# Side-chain replacements in a nanobody designed against a bacterial zinc-binding protein

The target is a bacterial zinc-binding protein, or possibly one domain of it. The site combines a helical surface, rich in charged side chains, with adjoining loops that include nonpolar residues near both ends of the chain.

Target sequence: MANTTPLVYSCSGCSDIAQITNHVAIALDRTGDAEMSCITGVGGNVPGLVKVAKSGRPLIVLDGCPMACCKSCLQERDLEPDVYVRFDELGFKKNKGKDFIPEEADRAVEIVKDIIAKSNLDVS

Starting nanobody: QVQLQESGGGLVQAGGSLRLSCAASGTSIKYADLGWYRQAPGKEREFVATIDSRGGTNYADSVKGRFTISRDNAKNTVYLQMNSLKPEDTAVYYCAVISILRKLPAYWGQGTQVTVSS

Computed backbone of the complex, before any changes:
Amino acid sequence: MANTTPLVYSCSGCSDIAQITNHVAIALDRTGDAEMSCITGVGGNVPGLVKVAKSGRPLIVLDGCPMACCKSCLQERDLEPDVYVRFDELGFKKNKGKDFIPEEADRAVEIVKDIIAKSNLDVS
Amino acid sequence: QVQLQESGGGLVQAGGSLRLSCAASGTSIKYADLGWYRQAPGKEREFVATIDSRGGTNYADSVKGRFTISRDNAKNTVYLQMNSLKPEDTAVYYCAVISILRKLPAYWGQGTQVTVSS
């Protein structure tokens, strides 16, 4: 039977904004609204993880900056995001070498929840 | 994933009060939307109340003004304060996490029995 739960991929970078994308992906996974999968497996062409990415499930992709590393990994496997969020476009600033504050992470989770709720993802 | 455990059910006289607790474990409920549902014998499970991650609440018409849903994220717990109880409120009460995409319960607790005697 087809699993229609969206997959979520987050940026693997070390900056505070990249770490916020990871925090959001984890939050969605823990509430059951998405299943977080490994972007590094997609980028590294790991067969099982590429197979999951190509399963036909909706793809939620969270990048921190214009480099769009998470999206690029998927595009190397001929995949496009169904929901794409770039956090720099949402007013989050990149501060390399610094930790995000809880209020920023909370705000990011709520913004992405709203984006997903307004999306036309087929999860029936 | 999140695990939910209800407590606080029991036998109470009509007109009485009871407070249900739903303790979550495995992950934080901070970002979750949660609700209470109930199932009386021979009936389908029905909506009672919801509380979203920002604190917004919604209630079934049959319980408005008598029941109050609340959350304490620090204790990872959701509550249902039930006042002015009626025999019609007799049911197994379930806590649930609500899916943002489906707008329906995704995870359920085990349930706690509430019995209201006349």

All structures and binding effects described here are computed, and none is measured. Numbering is sequential along each chain and follows no antibody scheme. Each round is compared with the parent sequence, meaning the best design up to that point.

## Round 1: p.Thr27Gln/p.Ile100Val

Binder Thr27 in CDR1 rests against target Arg30, while binder Ile100 in CDR3 contacts target Asp33, Lys113 and Ile116. Predicted binding is essentially unchanged, and the parent sequence stays. Gln27 still reaches Arg30, and Val100 keeps the backbone hydrogen bond to target Asp33 while trading Ile116 for Ala117. The similar contacts probably explain the tie.

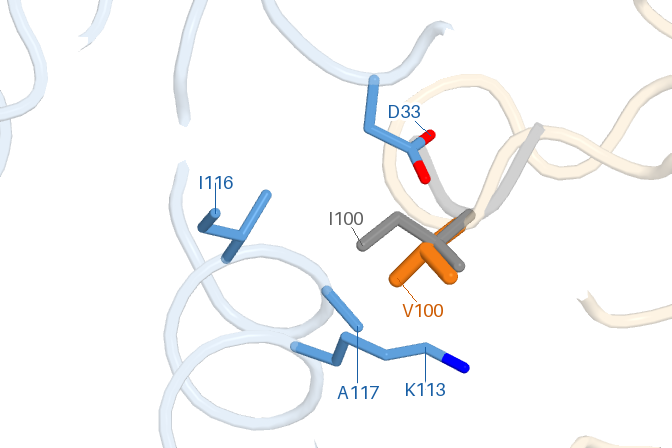
Binder p.Ile100Val, with the old side chain in gray, the new in orange, and target Asp33, Lys113, Ile116 and Ala117 in blue. Here and below, any dashes link polar atoms that lie close in one sampled model; the description keeps to bonds found in a majority of the models.

## Round 2: p.Lys30Thr/p.Tyr31Phe

In CDR1, Lys30 forms a salt bridge with target Asp106. Neighboring Tyr31 hydrogen-bonds to target His23 and Asp106, lies against Ala27 and Val109, and bonds through its backbone to Lys113. Predicted binding is far weaker, and the pair is rejected. The variant cannot be placed reliably on the target. Losing the charge, the hydroxyl or both may undo the anchorage around Asp106.

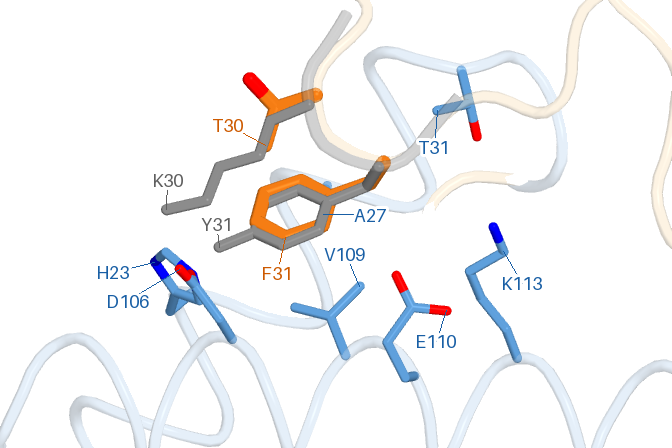
Binder p.Lys30Thr/p.Tyr31Phe beside target His23, Ala27, Asp106 and Val109.

## Round 3: p.Tyr31Arg/p.Tyr107Ile

Binder Tyr31 links target His23 and Asp106, whereas Tyr107 in CDR3 only grazes target Thr31 and Gly32. The variant is a much poorer predicted binder and is dropped. Its bound position is uncertain. A flexible, charged arginine plausibly fits badly where the ring meets target Ala27 and Val109, although Ile107 may contribute.

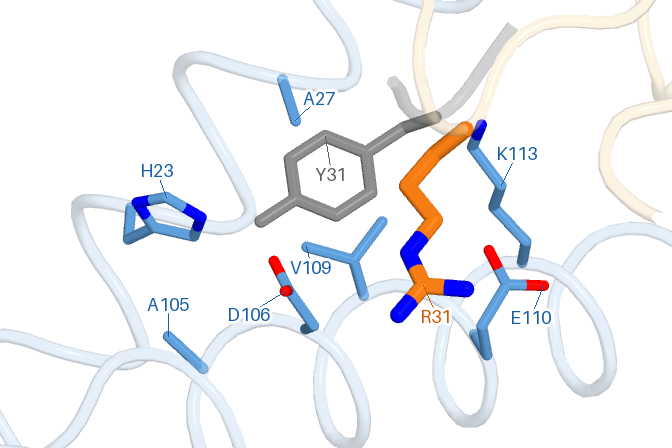
Binder p.Tyr31Arg with target His23, Ala27, Asp106 and Val109.

## Round 4: p.Leu101Val

Leu101 in CDR3 sits on a nonpolar patch formed by target Pro6, Ile116, Leu121 and Val123. Computed binding goes up, and the variant becomes the parent sequence. Val101 keeps these contacts except Ile116. Its shorter, branched side chain may let the loop settle more comfortably, though the contacts alone do not explain the gain.

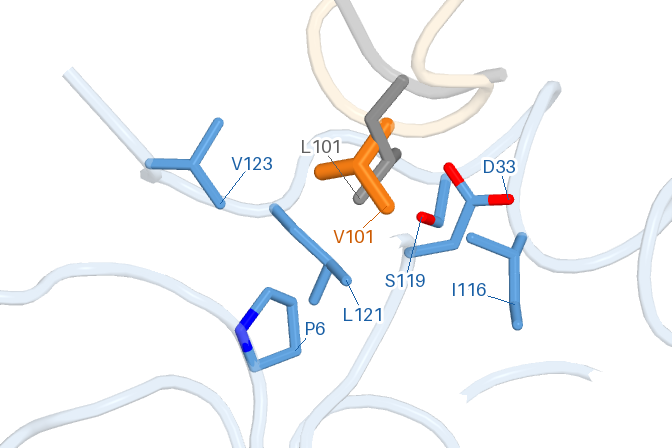
Binder p.Leu101Val among target Pro6, Ile116, Leu121 and Val123.

## Round 5: p.Asp33Tyr/p.Ile100Val

The binder's own Asp33, in CDR1, forms a salt bridge with target Lys113, and binder Ile100 touches target Asp33, Lys113 and Ile116. Predicted binding is weaker, so neither replacement is kept. Tyr33 merely brushes Lys113, Val100 packs less widely, and binder Ser53 loses its hydrogen bond to that lysine. Since Val100 is tolerated in round 1, the lost charge pair is the likelier cause.

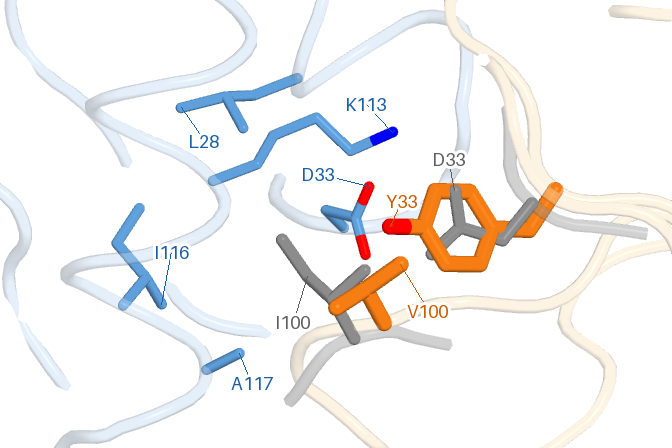
Binder p.Asp33Tyr/p.Ile100Val near target Asp33, Lys113 and Ile116.

## Round 6: p.Ala32Gly/p.Ser53Asp

Ala32 in CDR1 lightly contacts target Thr31 and Lys113, and Ser53 in CDR2 hydrogen-bonds to target Glu110 and Lys113. Computed binding goes down, and the parent sequence stands. Asp53 gains a salt bridge to Lys113 but loses the bond to Glu110, which may repel it. Glycine could also loosen CDR1.

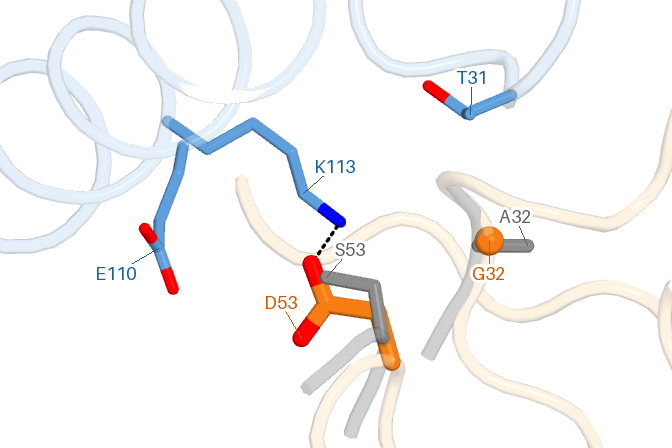
Binder p.Ala32Gly/p.Ser53Asp with target Thr31, Glu110 and Lys113.

## Round 7: p.Asp33Glu/p.Ala106Ser

Binder Asp33 pairs with target Lys113, while Ala106 in CDR3 has no persistent target contact. This variant is a poorer predicted binder and is set aside. Neither new residue engages the target consistently. Glutamate keeps the charge yet loses the salt bridge, suggesting that length matters here, although an effect of Ser106 is not excluded.

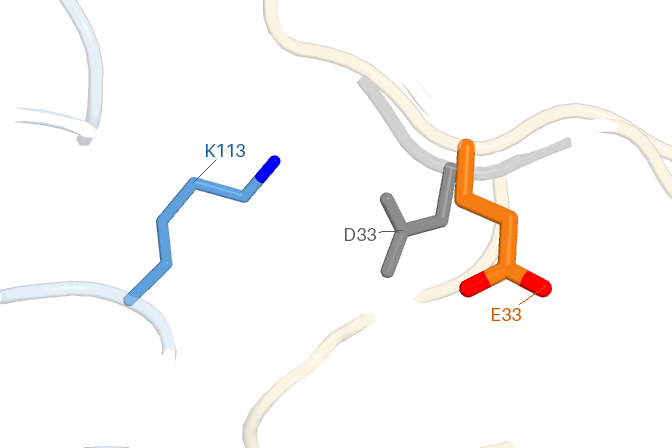
Binder p.Asp33Glu beside target Lys113.

## Round 8: p.Tyr31Ser/p.Arg102Pro

Binder Tyr31 lies on the target's helices, and Arg102 in CDR3 hydrogen-bonds to target Thr4 and the backbone of Val123. Computed binding falls sharply, and both replacements are discarded. No dependable arrangement of the complex emerges. Serine lacks tyrosine's reach, and proline lacks arginine's hydrogen-bond donors, so both parts of the site may suffer.

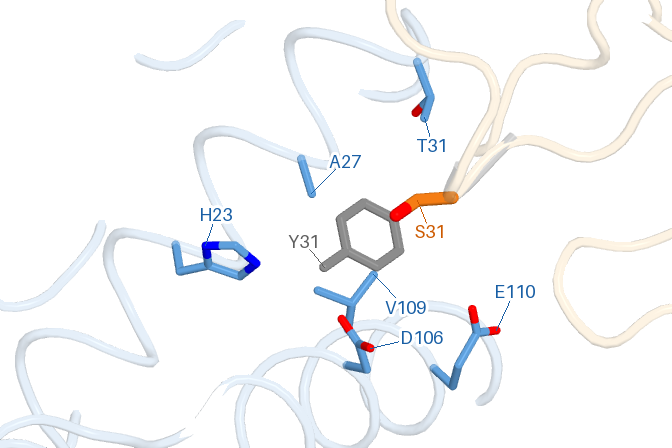
Binder p.Tyr31Ser, superimposed on the parent's pose, with target His23, Ala27, Asp106 and Val109.

## Round 9: p.Ala32Ser/p.Leu104Arg

Binder Ala32 skims target Thr31 and Lys113, and Leu104 in CDR3 makes no lasting contact. Predicted binding is stronger, and both replacements enter the parent sequence. Ser32 only skims Thr31, and Arg104 finds no stable partner, but binder Val101 gains packing and a backbone hydrogen bond with target Asp33. The benefit may be an indirect loop adjustment and cannot be assigned to either replacement.

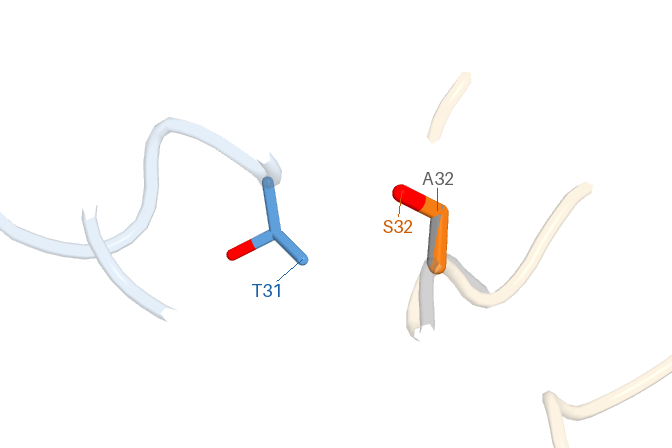
Binder p.Ala32Ser next to target Thr31.

## Round 10: p.Tyr31Leu

The side chain of binder Tyr31 bonds to target His23 and Asp106 and covers Ala27 and Val109. The variant is a far poorer predicted binder, so tyrosine stays. Leu31 retains packing against Asp106 and Val109 and the backbone bond to target Lys113, but loses the side-chain hydrogen bonds and the Ala27 contact. This isolated replacement suggests that nonpolar bulk cannot stand in for a hydroxyl-bearing ring.

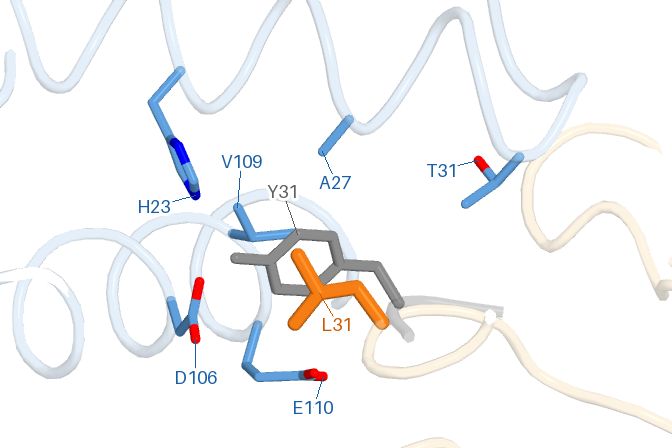
Binder p.Tyr31Leu facing target His23, Ala27, Asp106 and Val109.

## Round 11: p.Val101Leu

Binder Val101 now contacts target Pro6, Asp33 and Val123, and the replacement restores the starting residue. Computed binding goes down, and valine is retained. Leu101 reaches target Ile116 and Leu121 but gives up the packing and backbone bond with Asp33. As in round 4, compact fit appears to matter more than wider nonpolar contact.

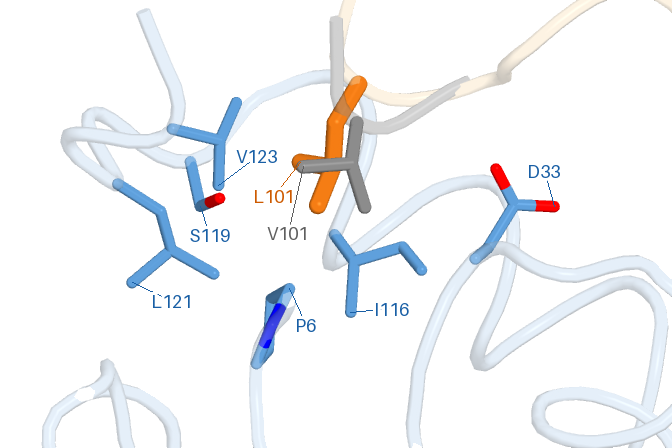
Binder p.Val101Leu with target Pro6, Asp33, Ile116, Leu121 and Val123.

## Round 12: p.Val101Tyr

An aromatic residue replaces binder Val101 against target Pro6, Asp33 and Val123. Predicted binding is weaker, leaving the parent sequence unchanged. Tyr101 touches target Pro6, Asp33 and Asp122, but the backbone bond to Asp33 disappears, and neither it nor binder Arg102 packs against Val123. The ring is probably too bulky to sit as valine does.

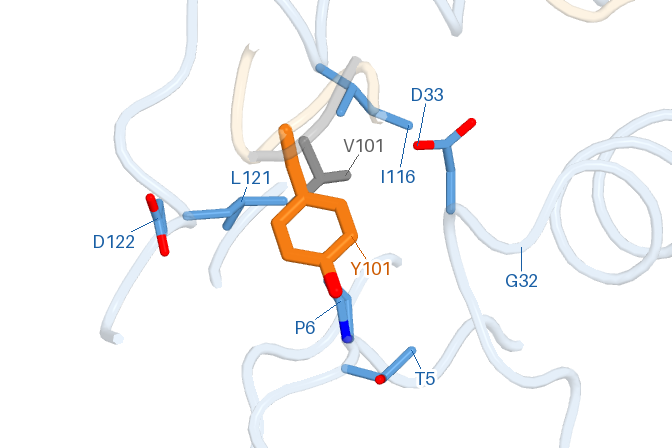
Binder p.Val101Tyr near target Pro6, Asp33 and Asp122.

## Round 13: p.Tyr31Glu/p.Val97Ala

Binder Tyr31 bonds to target His23 and Asp106, while Val97 in CDR3 has marginal contact with target Thr31. Computed binding drops steeply, and the pair is not adopted. The modelled placement is too uncertain to assign contacts. Glutamate removes the ring and would bring negative charge near Asp106, a plausible cause, though Ala97 is not tested separately.

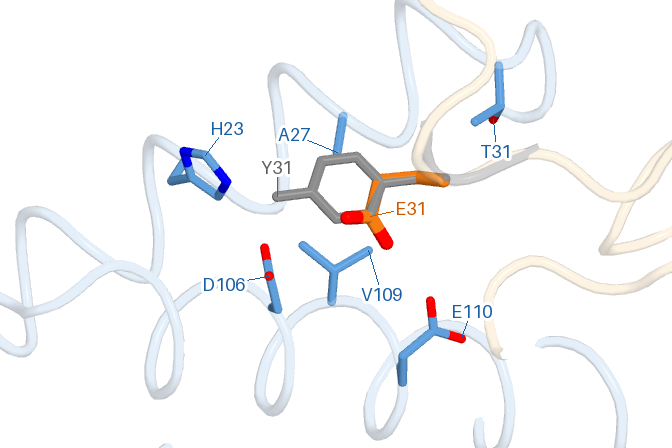
Binder p.Tyr31Glu, overlaid on the parent's pose, with target His23, Asp106 and Glu110.

## Round 14: p.Ser32Met/p.Ser99Asn

Binder Ser32 scarcely reaches target Thr31, and Ser99 in CDR3 hydrogen-bonds to target Asp33. The variant is a better predicted binder and becomes the parent sequence. Met32 packs against Thr31, and Asn99 bonds to the backbone of target Gly32. Binder Val101 regains target Leu121 but loses its backbone bond to Asp33. Either longer side chain, or both, may help by closing a gap at the interface.

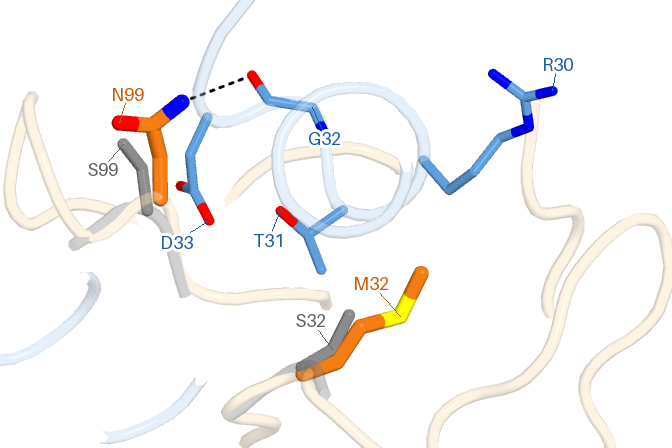
Binder p.Ser32Met/p.Ser99Asn along target Arg30, Thr31, Gly32 and Asp33.

## Round 15: p.Ser53Asn

Binder Ser53 hydrogen-bonds to target Glu110 and Lys113. Predicted binding is weaker, and serine is kept. Asn53 holds Lys113 but loses Glu110, as aspartate does in round 6. A small hydroxyl that both donates and accepts hydrogen bonds seems better shaped to bridge these opposite charges.

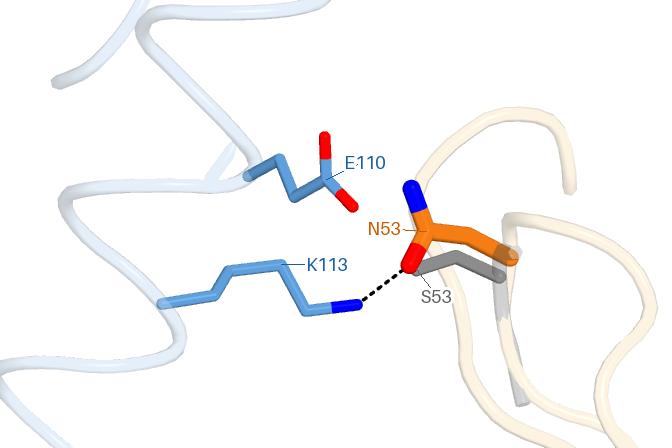
Binder p.Ser53Asn beside target Glu110 and Lys113.

## The resulting design and what the predictions favor

The best design comes from round 14 and carries p.Ala32Met/p.Ser99Asn/p.Leu101Val/p.Leu104Arg relative to the start. Its predicted binding is far stronger than the starting nanobody's, and its interface is modelled with confidence.

Final nanobody: QVQLQESGGGLVQAGGSLRLSCAASGTSIKYMDLGWYRQAPGKEREFVATIDSRGGTNYADSVKGRFTISRDNAKNTVYLQMNSLKPEDTAVYYCAVINIVRKRPAYWGQGTQVTVSS

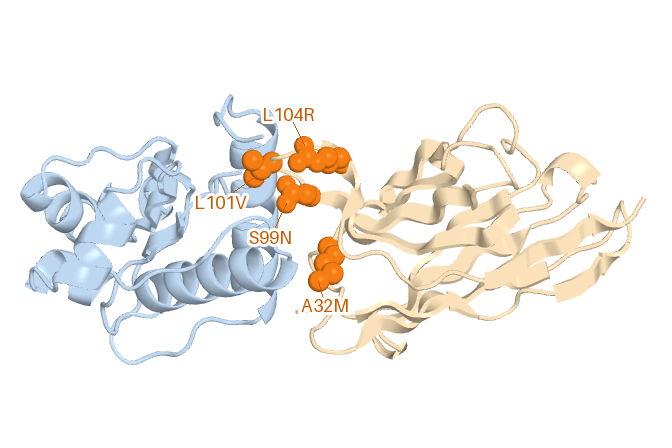
The final complex, with the target in pale blue, the binder in pale orange, and side chains that differ from the start as orange spheres.

On the target's helices, the predictions favor tyrosine at binder position 31, linking target His23 and Asp106, since every variant without it fares far worse. They also favor short polar residues around target Lys113: binder Asp33 for the salt bridge, and Ser53, which also bonds to target Glu110. Binder Lys30 pairs with target Asp106 and binder Arg54 with target Glu110 and Asp114, although neither is tested alone.

Toward the target's loops, the predictions favor a compact valine at binder position 101, flanked by an aliphatic residue at 100 and by Arg102, which reaches the target's chain ends. Binder Met32 and Asn99 are supported as a pair, whereas Arg104 has no demonstrated role of its own. The predictions argue against replacing binder Tyr31, enlarging position 101, or putting larger residues at 33 and 53, even ones that preserve charge or polarity.